# Designing a minibinder for ribosomal protein bL9

The target is the bacterial large ribosomal subunit protein bL9.

Target sequence: MKVILLADVAKLGRDGDVVEVSEGYAMNFLFPQHLAVEATEKALRQKREKEDAVRRRLKKANKEAQALVGKIDGLDLVITAKANNGKLYAAVTEKNIKEALKKQGIQINKELKIGFSPVKEIGEYPATVSIGDYEGDFRVIIEEK

Starting binder sequence: SSEEEGRELIDLALEIALEAHEEMDEILPGIPDPEEARRIYAAFTETVNANFRRVKEIAARNQ

Computed backbone of the complex, before any changes:
């Protein structure tokens, strides 16, 4: 009979695999131990629906991540700060960069990572942005207020 | 780690249970009395299930 595994079973398969097993093994061990369910048409449909829902969610998240990185890639981000002879009174950090991006209408999420070394001088500095596999480069321009 | 050791115990017990069921499937057709075959299989399945439950309890206590 066909069963859907609910856990990894050595020599048989992994969690979620559909495998052929003896009826006795399924009925008297796998099902009572909650290690599998019968692979009925209903169970296979429910499994496919869950997998499709996960795939759609991942596709949407990837599309959103790509779009967000794309908005930042190639950007010249201007930050104004108080300075004396080109030296900043406080360092410009990742926090300041995220705040500046928010002011430009870019939604910052928890998965967005900024690569930037804090600086204490006016100038133009490279920065990176990433969400998962999507990466971009942008420029931070620090100007005197 | 005790979590990894517990997982290894469960994996071993799953392999033993599969092998035991495969062996029993080879033996049962050779028993000519159907009532005796059913009785032997019932005792076998009760033992395998009880042993596996005990392994799960041991693994859980080591976490």
């Amino acid at each position: 009979m066909k069963v859907i595994l609910l856990a990894d079973v050595a020599k048989l398969g992994r969690d979620g695999d559909v495998v052929e097993v003896s009826e006795g093994y399924a009925m008297n061990f796998l099902f009572p131990q909650h290690l599998a369910v019968e692979a009925t048409e209903k169970a296979l449909r429910q499994k496919r629906e869950k997998e499709d829902a996960v795939r759609r969610r991942l596709k949407k998240a990837n599309k959103e991540a790509q779009a967000l990185v794309g908005k930042i890639d190639g950007l010249d981000l201007v930050i104004t700060a108080k300075a004396n002879n080109g030296k900043l009174y406080a360092a410009v950090t990742e926090k300041n960069i995220k705040e500046a991006l928010k002011k430009q209408g870019i939604q910052i999420n928890k998965e967005l990572k900024i690569g930037f070394s804090p600086v204490k001088e006016i100038g133009e500095y490279p920065a990176t942005v990433s969400i998962g596999d999507y990466e971009g480069d942008f420029r931070v321009i620090i100007e005197e207020k | 780690s005790s979590e990894e050791e517990g997982r290894e115990l469960i994996d071993l017990a799953l392999e033993i249970a599969l092998e035991a069921h495969e062996e029993m499937d080879e033996i049962l057709p050779g028993i000519p009395d159907p009532e005796e075959a059913r009785r032997i299989y019932a005792a076998f399945t009760e033992t395998v299930n009880a042993n596996f439950r005990r392994v799960k309890e041991i693994a859980a206590r080591n976490q």

Every structure and binding outcome here is a computed prediction, and none has been measured in an experiment.

## Step 1: L18F

Problem: Leu18, in the binder's first helix, rests against target Tyr25. What happens when L18F replaces its branched chain with an aromatic ring?

Solution: Predicted affinity is higher, and this variant becomes the incumbent, the best design so far and the base for further substitutions. Phe18 keeps the contact with target Tyr25 and also reaches Leu12, probably because a flat ring covers more of this nonpolar patch.

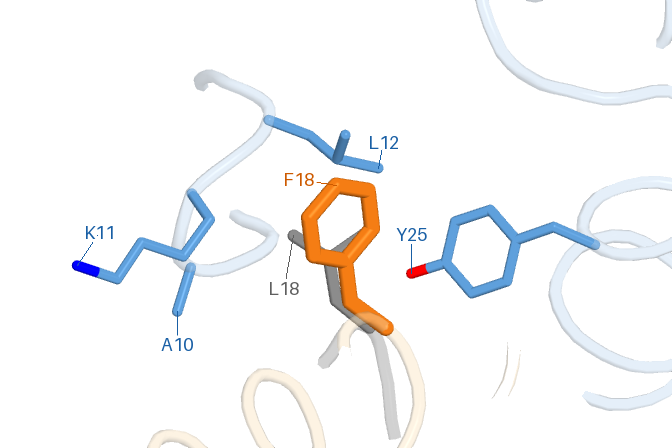
L18F near target Lys11, Leu12 and Tyr25, with the old side chain gray, the new one orange and target residues blue. Each close-up shows one of several predicted models, with close polar atoms joined by dashes; the text counts only contacts that most of the models share.

## Step 2: E19D and H21F

Problem: In the incumbent's first helix, Glu19 has no lasting target partner, while His21 lies against target Tyr25 and Phe29. How do E19D and H21F fare together?

Solution: The variant is a better predicted binder, and both substitutions carry forward. Asp19 forms a salt bridge with target Lys11, and Phe21 spreads across target Gly24, Tyr25, Asn28 and Phe29. The charge pair, the less polar ring among aromatic neighbors, or both may be responsible.

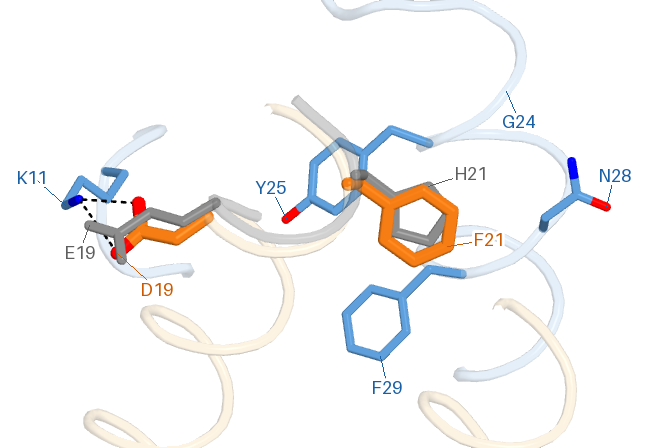
H21F and E19D with target Lys11, Gly24, Tyr25, Asn28 and Phe29.

## Step 3: L14Q, Y41M, T45S and R53N

Problem: Leu14 in the binder's first helix touches target Val9 and Phe29. In its second helix, Tyr41 grazes target Gly24, Tyr25 and Asn28, Thr45 meets Asn28, and Arg53 brushes Gln33. What follows from L14Q, Y41M, T45S and R53N?

Solution: The set gives higher predicted affinity and enters the incumbent. Gln14 trades target Phe29 for a hydrogen bond to the Ala10 backbone, while still touching Val9. Met41 and Ser45 sit against target Asn28, and Asn53 hydrogen-bonds to target Gln33, although binder Phe52 loses target Leu35. Amides plausibly suit these polar partners, but no single substitution can be credited.

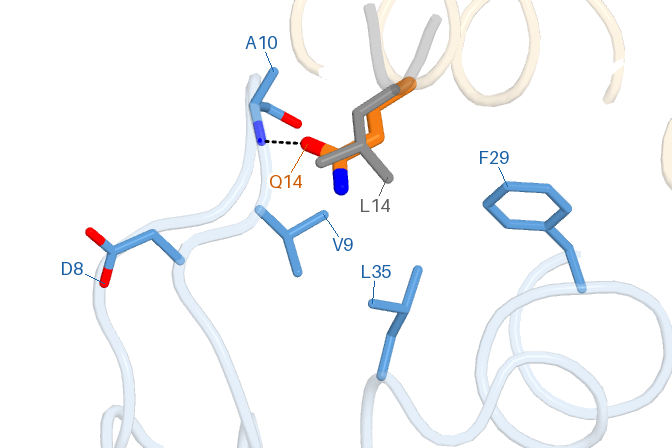
L14Q with target Val9, Ala10, Phe29 and Leu35.

## Step 4: F18M

Problem: Binder Phe18 now contacts target Lys11, Leu12 and Tyr25. What does F18M, which supplies a flexible nonpolar chain, do here?

Solution: Predicted affinity is lower, so Phe18 stays. Met18 touches only target Tyr25. Binder Asp11 gains target Ala10, but Asp19 loses its salt bridge and Phe21 loses target Gly24. A rigid ring may both fill the patch and steady its neighbors.

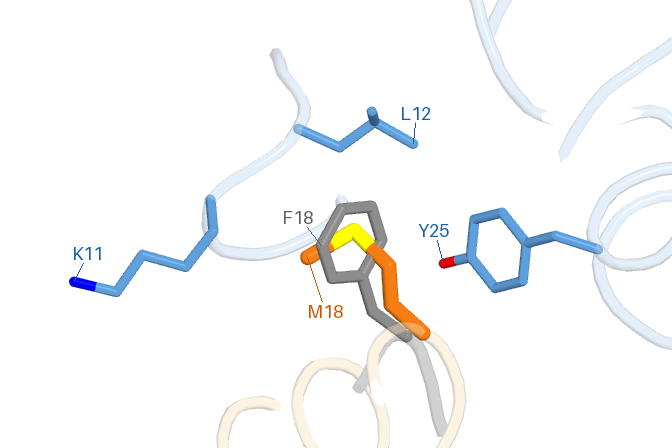
F18M with target Lys11, Leu12 and Tyr25.

## Step 5: F18L, F21Y, N49D and K56H

Problem: Binder Phe18 covers target Lys11, Leu12 and Tyr25, and binder Phe21 covers Gly24, Tyr25, Asn28 and Phe29. From the binder's second helix, Asn49 and Lys56 hydrogen-bond to target Gln33, and Asn49 also bonds to the Asn28 backbone. What comes of F18L, F21Y, N49D and K56H?

Solution: This is a far poorer predicted binder, and the incumbent stands. The variant cannot be placed reliably on the target, so its contacts offer no explanation. F18L reverses an earlier gain, and Asp49 lacks asparagine's hydrogen-bond donor, which makes both plausible but unproven causes.

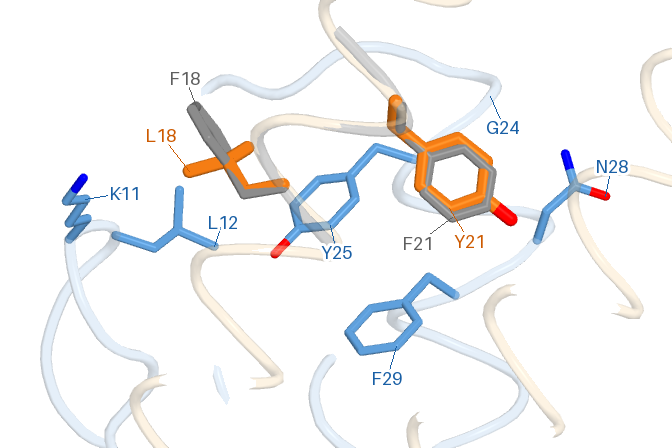
F21Y and F18L with target Leu12, Tyr25, Asn28 and Phe29.

## Step 6: F21R and K56A

Problem: Binder Phe21 lies among target Gly24, Tyr25, Asn28 and Phe29, and binder Lys56 bonds to target Gln33. How does the design respond when F21R adds a positive charge and K56A removes one?

Solution: Predicted affinity is much lower, and neither substitution is kept. No dependable bound arrangement emerges. Charged arginine in a largely aromatic patch is the likely problem, though it is not tested alone.

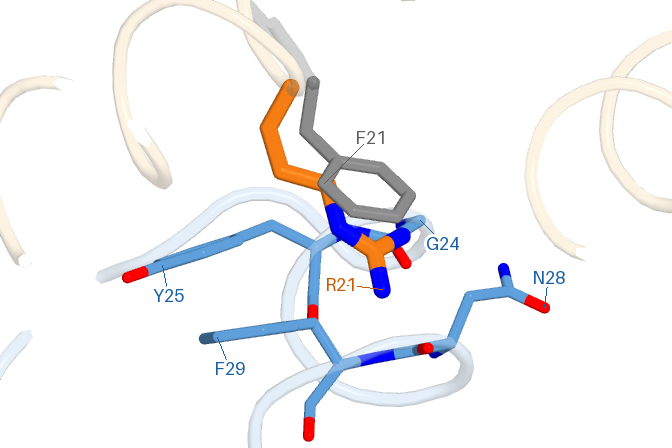
F21R, overlaid on the earlier design's pose, with target Gly24, Tyr25, Asn28 and Phe29.

## Step 7: E15Y, F18M, F21R and M41K

Problem: Glu15 in the binder's first helix leans on target Lys11, Phe18 and Phe21 share target Tyr25, and Met41 meets target Asn28. What is the effect of E15Y, F18M, F21R and M41K?

Solution: The incumbent remains, since the variant is a much poorer predicted binder. Its position on the target is again uncertain. Losing both phenylalanine rings probably weakens the nonpolar center of the interface, and the other substitutions may add to the cost.

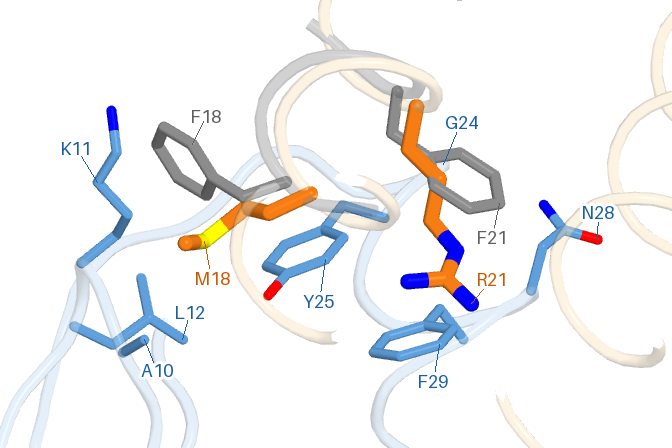
F21R and F18M, overlaid on the earlier design's pose, with target Lys11, Leu12, Tyr25 and Phe29.

## Step 8: K56N

Problem: Binder Lys56 reaches out to hydrogen-bond with target Gln33. What changes with the shorter, neutral side chain of K56N?

Solution: Predicted affinity is about the same, and the incumbent keeps Lys56. Asn56 only skims target Gln33, suggesting that the bond adds little, as is common where water competes for polar groups.

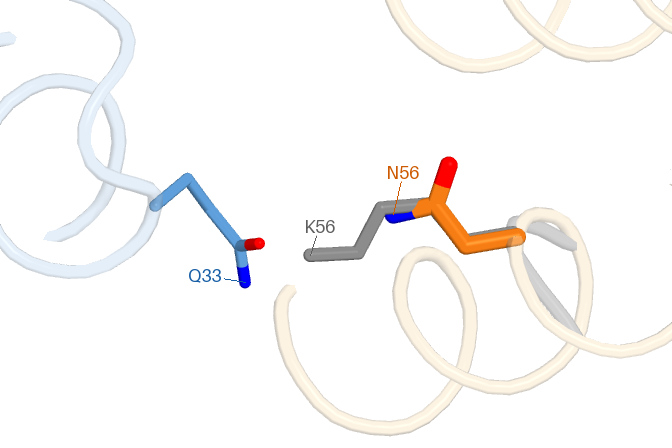
K56N with target Gln33.

## Step 9: F18W

Problem: Binder Phe18 presses on target Lys11, Leu12 and Tyr25. How does the larger aromatic side chain of F18W compare?

Solution: Tryptophan makes a poorer predicted binder and is dropped. Trp18 touches the same target residues, so the contacts do not explain the loss. Its extra bulk may fit less comfortably.

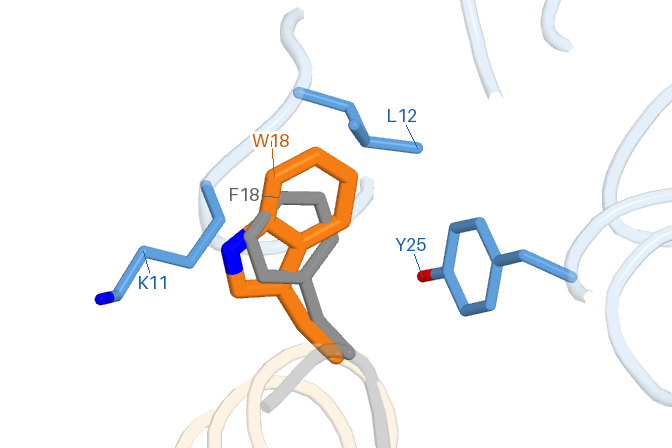
F18W with target Lys11, Leu12 and Tyr25.

## Step 10: E15S

Problem: Binder Glu15 lies along target Lys11. What happens when E15S shortens the side chain and removes its negative charge?

Solution: Predicted affinity is essentially unchanged, and Glu15 stays. Ser15 still touches target Lys11. A charge here seems dispensable, perhaps because binder Asp19 already pairs with that lysine.

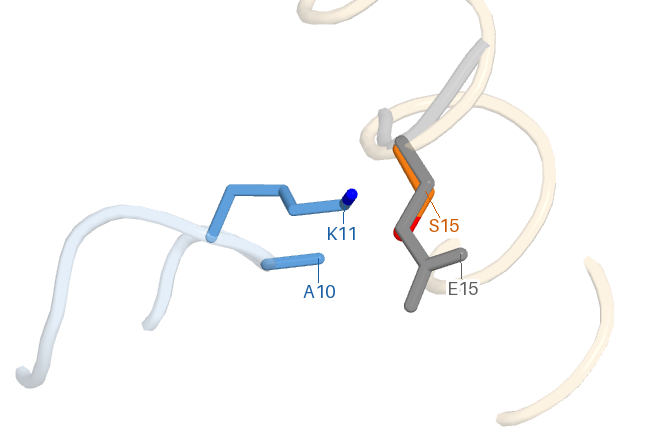
E15S with target Ala10 and Lys11.

## Step 11: A17V, F18H, M24V and N53D

Problem: In the binder's first helix, Ala17 touches target Phe29, Phe18 spans target Lys11, Leu12 and Tyr25, and Met24 has no regular target contact. Binder Asn53 bonds to target Gln33. Where do A17V, F18H, M24V and N53D lead?

Solution: The variant is a comparable predicted binder and is not adopted. Val17 and Asp53 preserve the earlier contacts, and Val24 remains unengaged. His18 keeps target Lys11 and Tyr25 but loses Leu12. Its compact ring may stand in for phenylalanine, or the other substitutions may offset a loss.

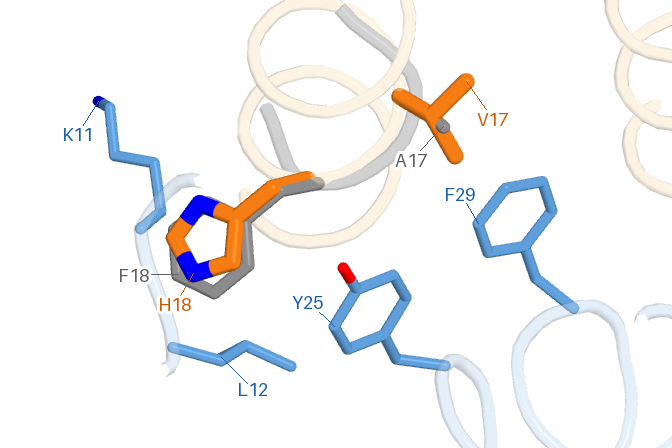
F18H and A17V with target Lys11, Leu12, Tyr25 and Phe29.

## Step 12: Q14L, F18L, F21W and N53R

Problem: Binder Gln14 touches target Val9 and bonds to the Ala10 backbone, while binder Asn53 bonds to target Gln33. Phe18 and Phe21 cover the target surface around Leu12, Tyr25 and Phe29. What if Q14L, F18L and N53R restore starting residues while F21W enlarges a ring?

Solution: Predicted affinity is lower, and the set is discarded. Leu14 regains target Phe29 without the backbone bond, Leu18 misses target Leu12, Trp21 misses Phe29, and Arg53 hardly meets Gln33. Binder Met41 also leaves target Asn28, while Phe52 regains target Leu35. Undoing parts of earlier gains could account for the result, so tryptophan's own effect is unclear.

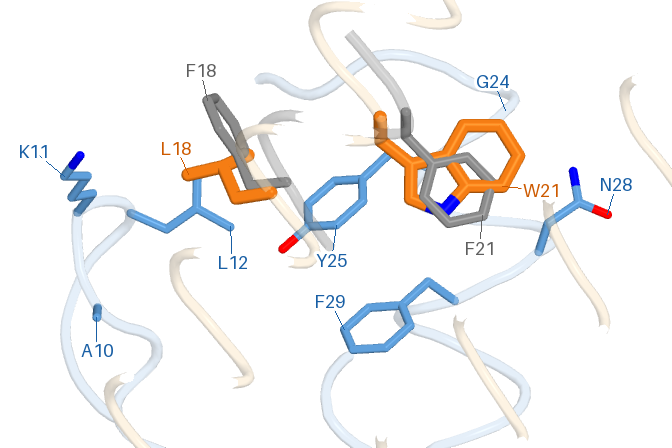
F21W and F18L with target Lys11, Leu12, Tyr25, Asn28 and Phe29.

## Step 13: F21Y, M24I, E26K and A43D

Problem: Binder Phe21 contacts target Gly24, Tyr25, Asn28 and Phe29. Met24 and Glu26 in the binder's first helix and Ala43 in its second make no consistent target contact. What do F21Y, M24I, E26K and A43D bring?

Solution: Predicted affinity holds roughly level, leaving the incumbent in place. Tyr21 keeps all of phenylalanine's partners, and the other new residues gain none. The added hydroxyl appears tolerated, which suggests that F21Y alone does not explain the large loss in step 5.

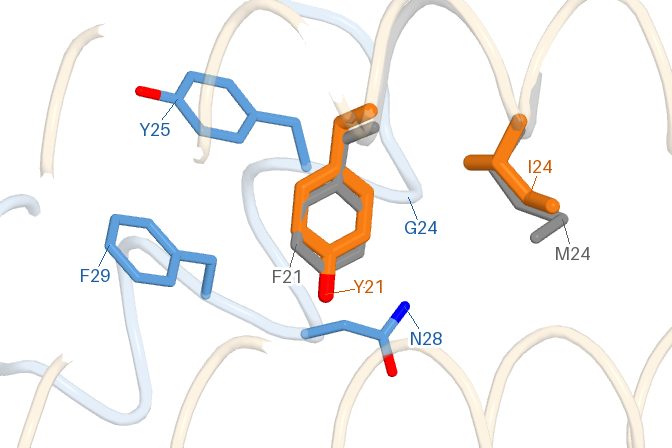
F21Y and M24I with target Gly24, Tyr25, Asn28 and Phe29.

## Step 14: M41D and S45L

Problem: Binder Met41 and Ser45, a helical turn apart, both touch target Asn28. How do the acid of M41D and the larger nonpolar chain of S45L suit this spot?

Solution: They yield a poorer predicted binder and are not retained. Leu45 still meets target Asn28, but Asp41 has no stable partner. Binder Val48 loses target Phe29 as Phe52 gains target Leu35, hinting that the second helix sits differently. Either substitution could be the cause.

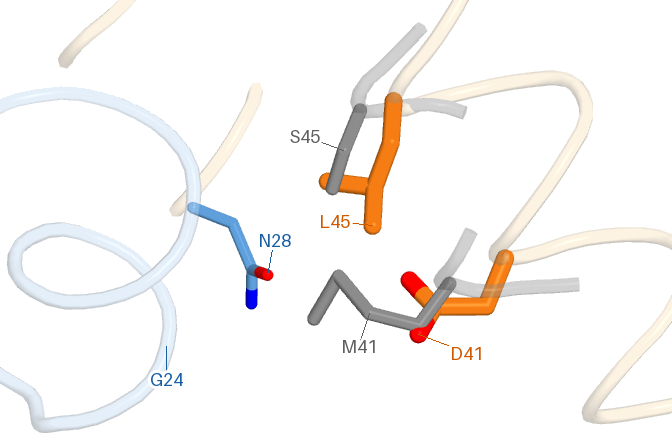
S45L and M41D with target Gly24 and Asn28.

## Step 15: N53I

Problem: Binder Asn53 hydrogen-bonds to target Gln33. What results from N53I, whose side chain is entirely nonpolar?

Solution: There is little change in predicted affinity, and Asn53 stays. Ile53 makes only glancing contact with target Gln33, while binder Phe52 picks up target Leu35. The bond may be worth little, or the added packing may compensate for it.

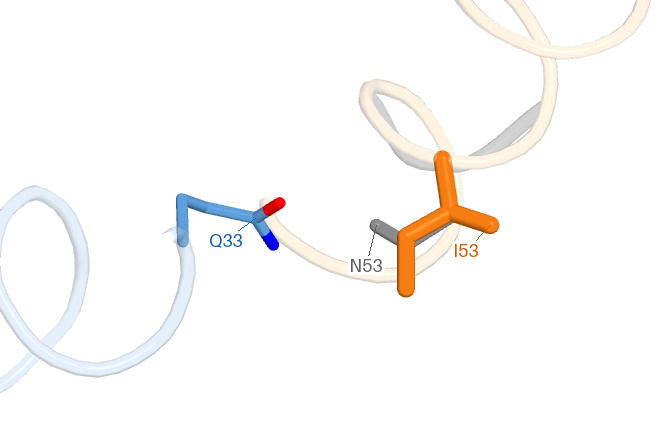
N53I with target Gln33.

## Step 16: D11S, E15A, S45E and F52A

Problem: In the binder's first helix, Asp11 brushes target Ala10 and Glu15 touches target Lys11. In its second, Ser45 meets target Asn28 and Phe52 rests on target Phe29 and Gln33. How do D11S, E15A, S45E and F52A fare?

Solution: Predicted affinity is far lower, and the incumbent is kept. Ser11 and Ala15 retain the old contacts, and Glu45 adds a hydrogen bond to target Asn28, though binder Met41 loses that partner. Ala52 still touches target Phe29 but no longer Gln33. Removing the large ring probably leaves much less surface buried, although Glu45 or the other substitutions may share the blame.

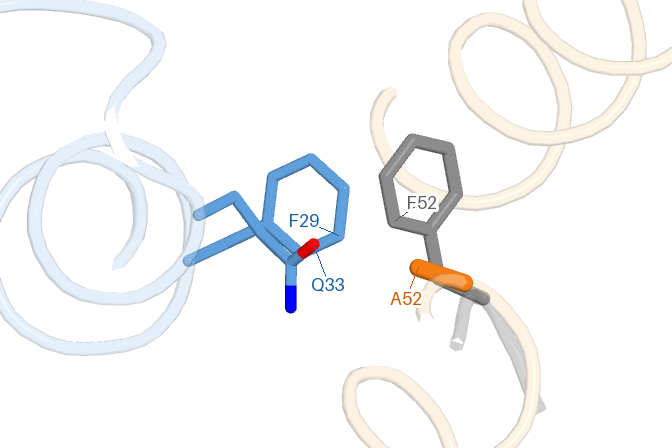
F52A with target Phe29 and Gln33.

## Step 17: K56L

Problem: Binder Lys56 donates a hydrogen bond to target Gln33. What does the hydrophobic side chain of K56L do in its place?

Solution: The variant is about as good a predicted binder as the incumbent, which is retained. Leu56 scarcely reaches target Gln33. As with asparagine at this position, giving up the bond appears to cost little.

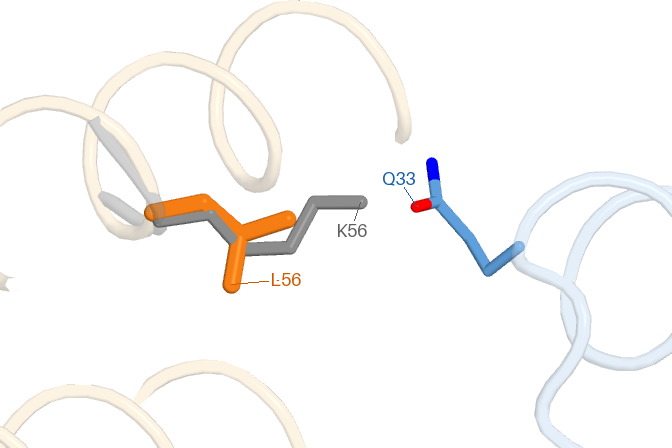
K56L with target Gln33.

## The resulting design

The best design overall is the incumbent from step 3, carrying L14Q, L18F, E19D, H21F, Y41M, T45S and R53N. Its predicted affinity is far higher than that of the starting design, and its interface is modelled with confidence.

Final binder sequence: SSEEEGRELIDLAQEIAFDAFEEMDEILPGIPDPEEARRIMAAFSETVNANFNRVKEIAARNQ

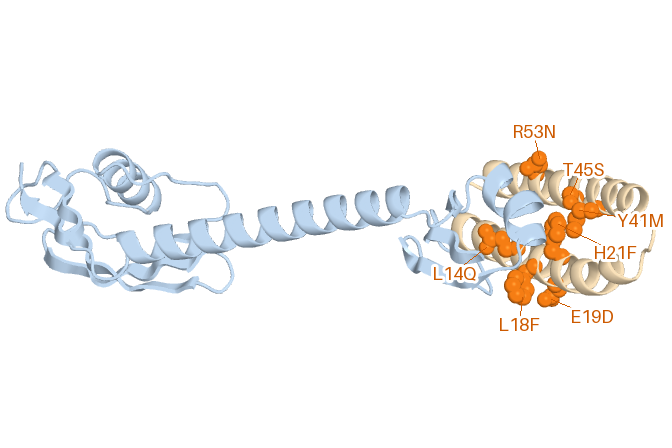
The whole final complex, with the target pale blue, the binder pale orange and side chains that differ from the start as orange spheres.

## What this target wants from a binder

The predictions favor aromatic cover for target Tyr25 and Phe29. At binder position 18, phenylalanine does better than leucine, methionine or tryptophan, and histidine is tolerated in one combination, which points to a ring of moderate size. Position 21 suits phenylalanine or tyrosine. Binder Ala17, Val48 and Phe52 complete the cover of target Phe29, and the ring at 52 appears worth keeping.

Around this center, the favored binder has Gln14 bonding to the target Ala10 backbone, Asp19 pairing with target Lys11, and Asp25 bonding to target Ser22. Binder Met41 and a small Ser45 meet target Asn28, while Asn49 links the target's Asn28 backbone and Gln33. None of these residues is tested alone. Binder positions 15, 53 and 56 each accept a single substitution with little predicted effect.

The predictions argue against a flexible or oversized side chain at binder position 18. They also disfavor designs containing arginine at 21, aspartate at 41 or 49, leucine or glutamate at 45, or alanine at 52, although each of these warnings rests on substitutions made in combination.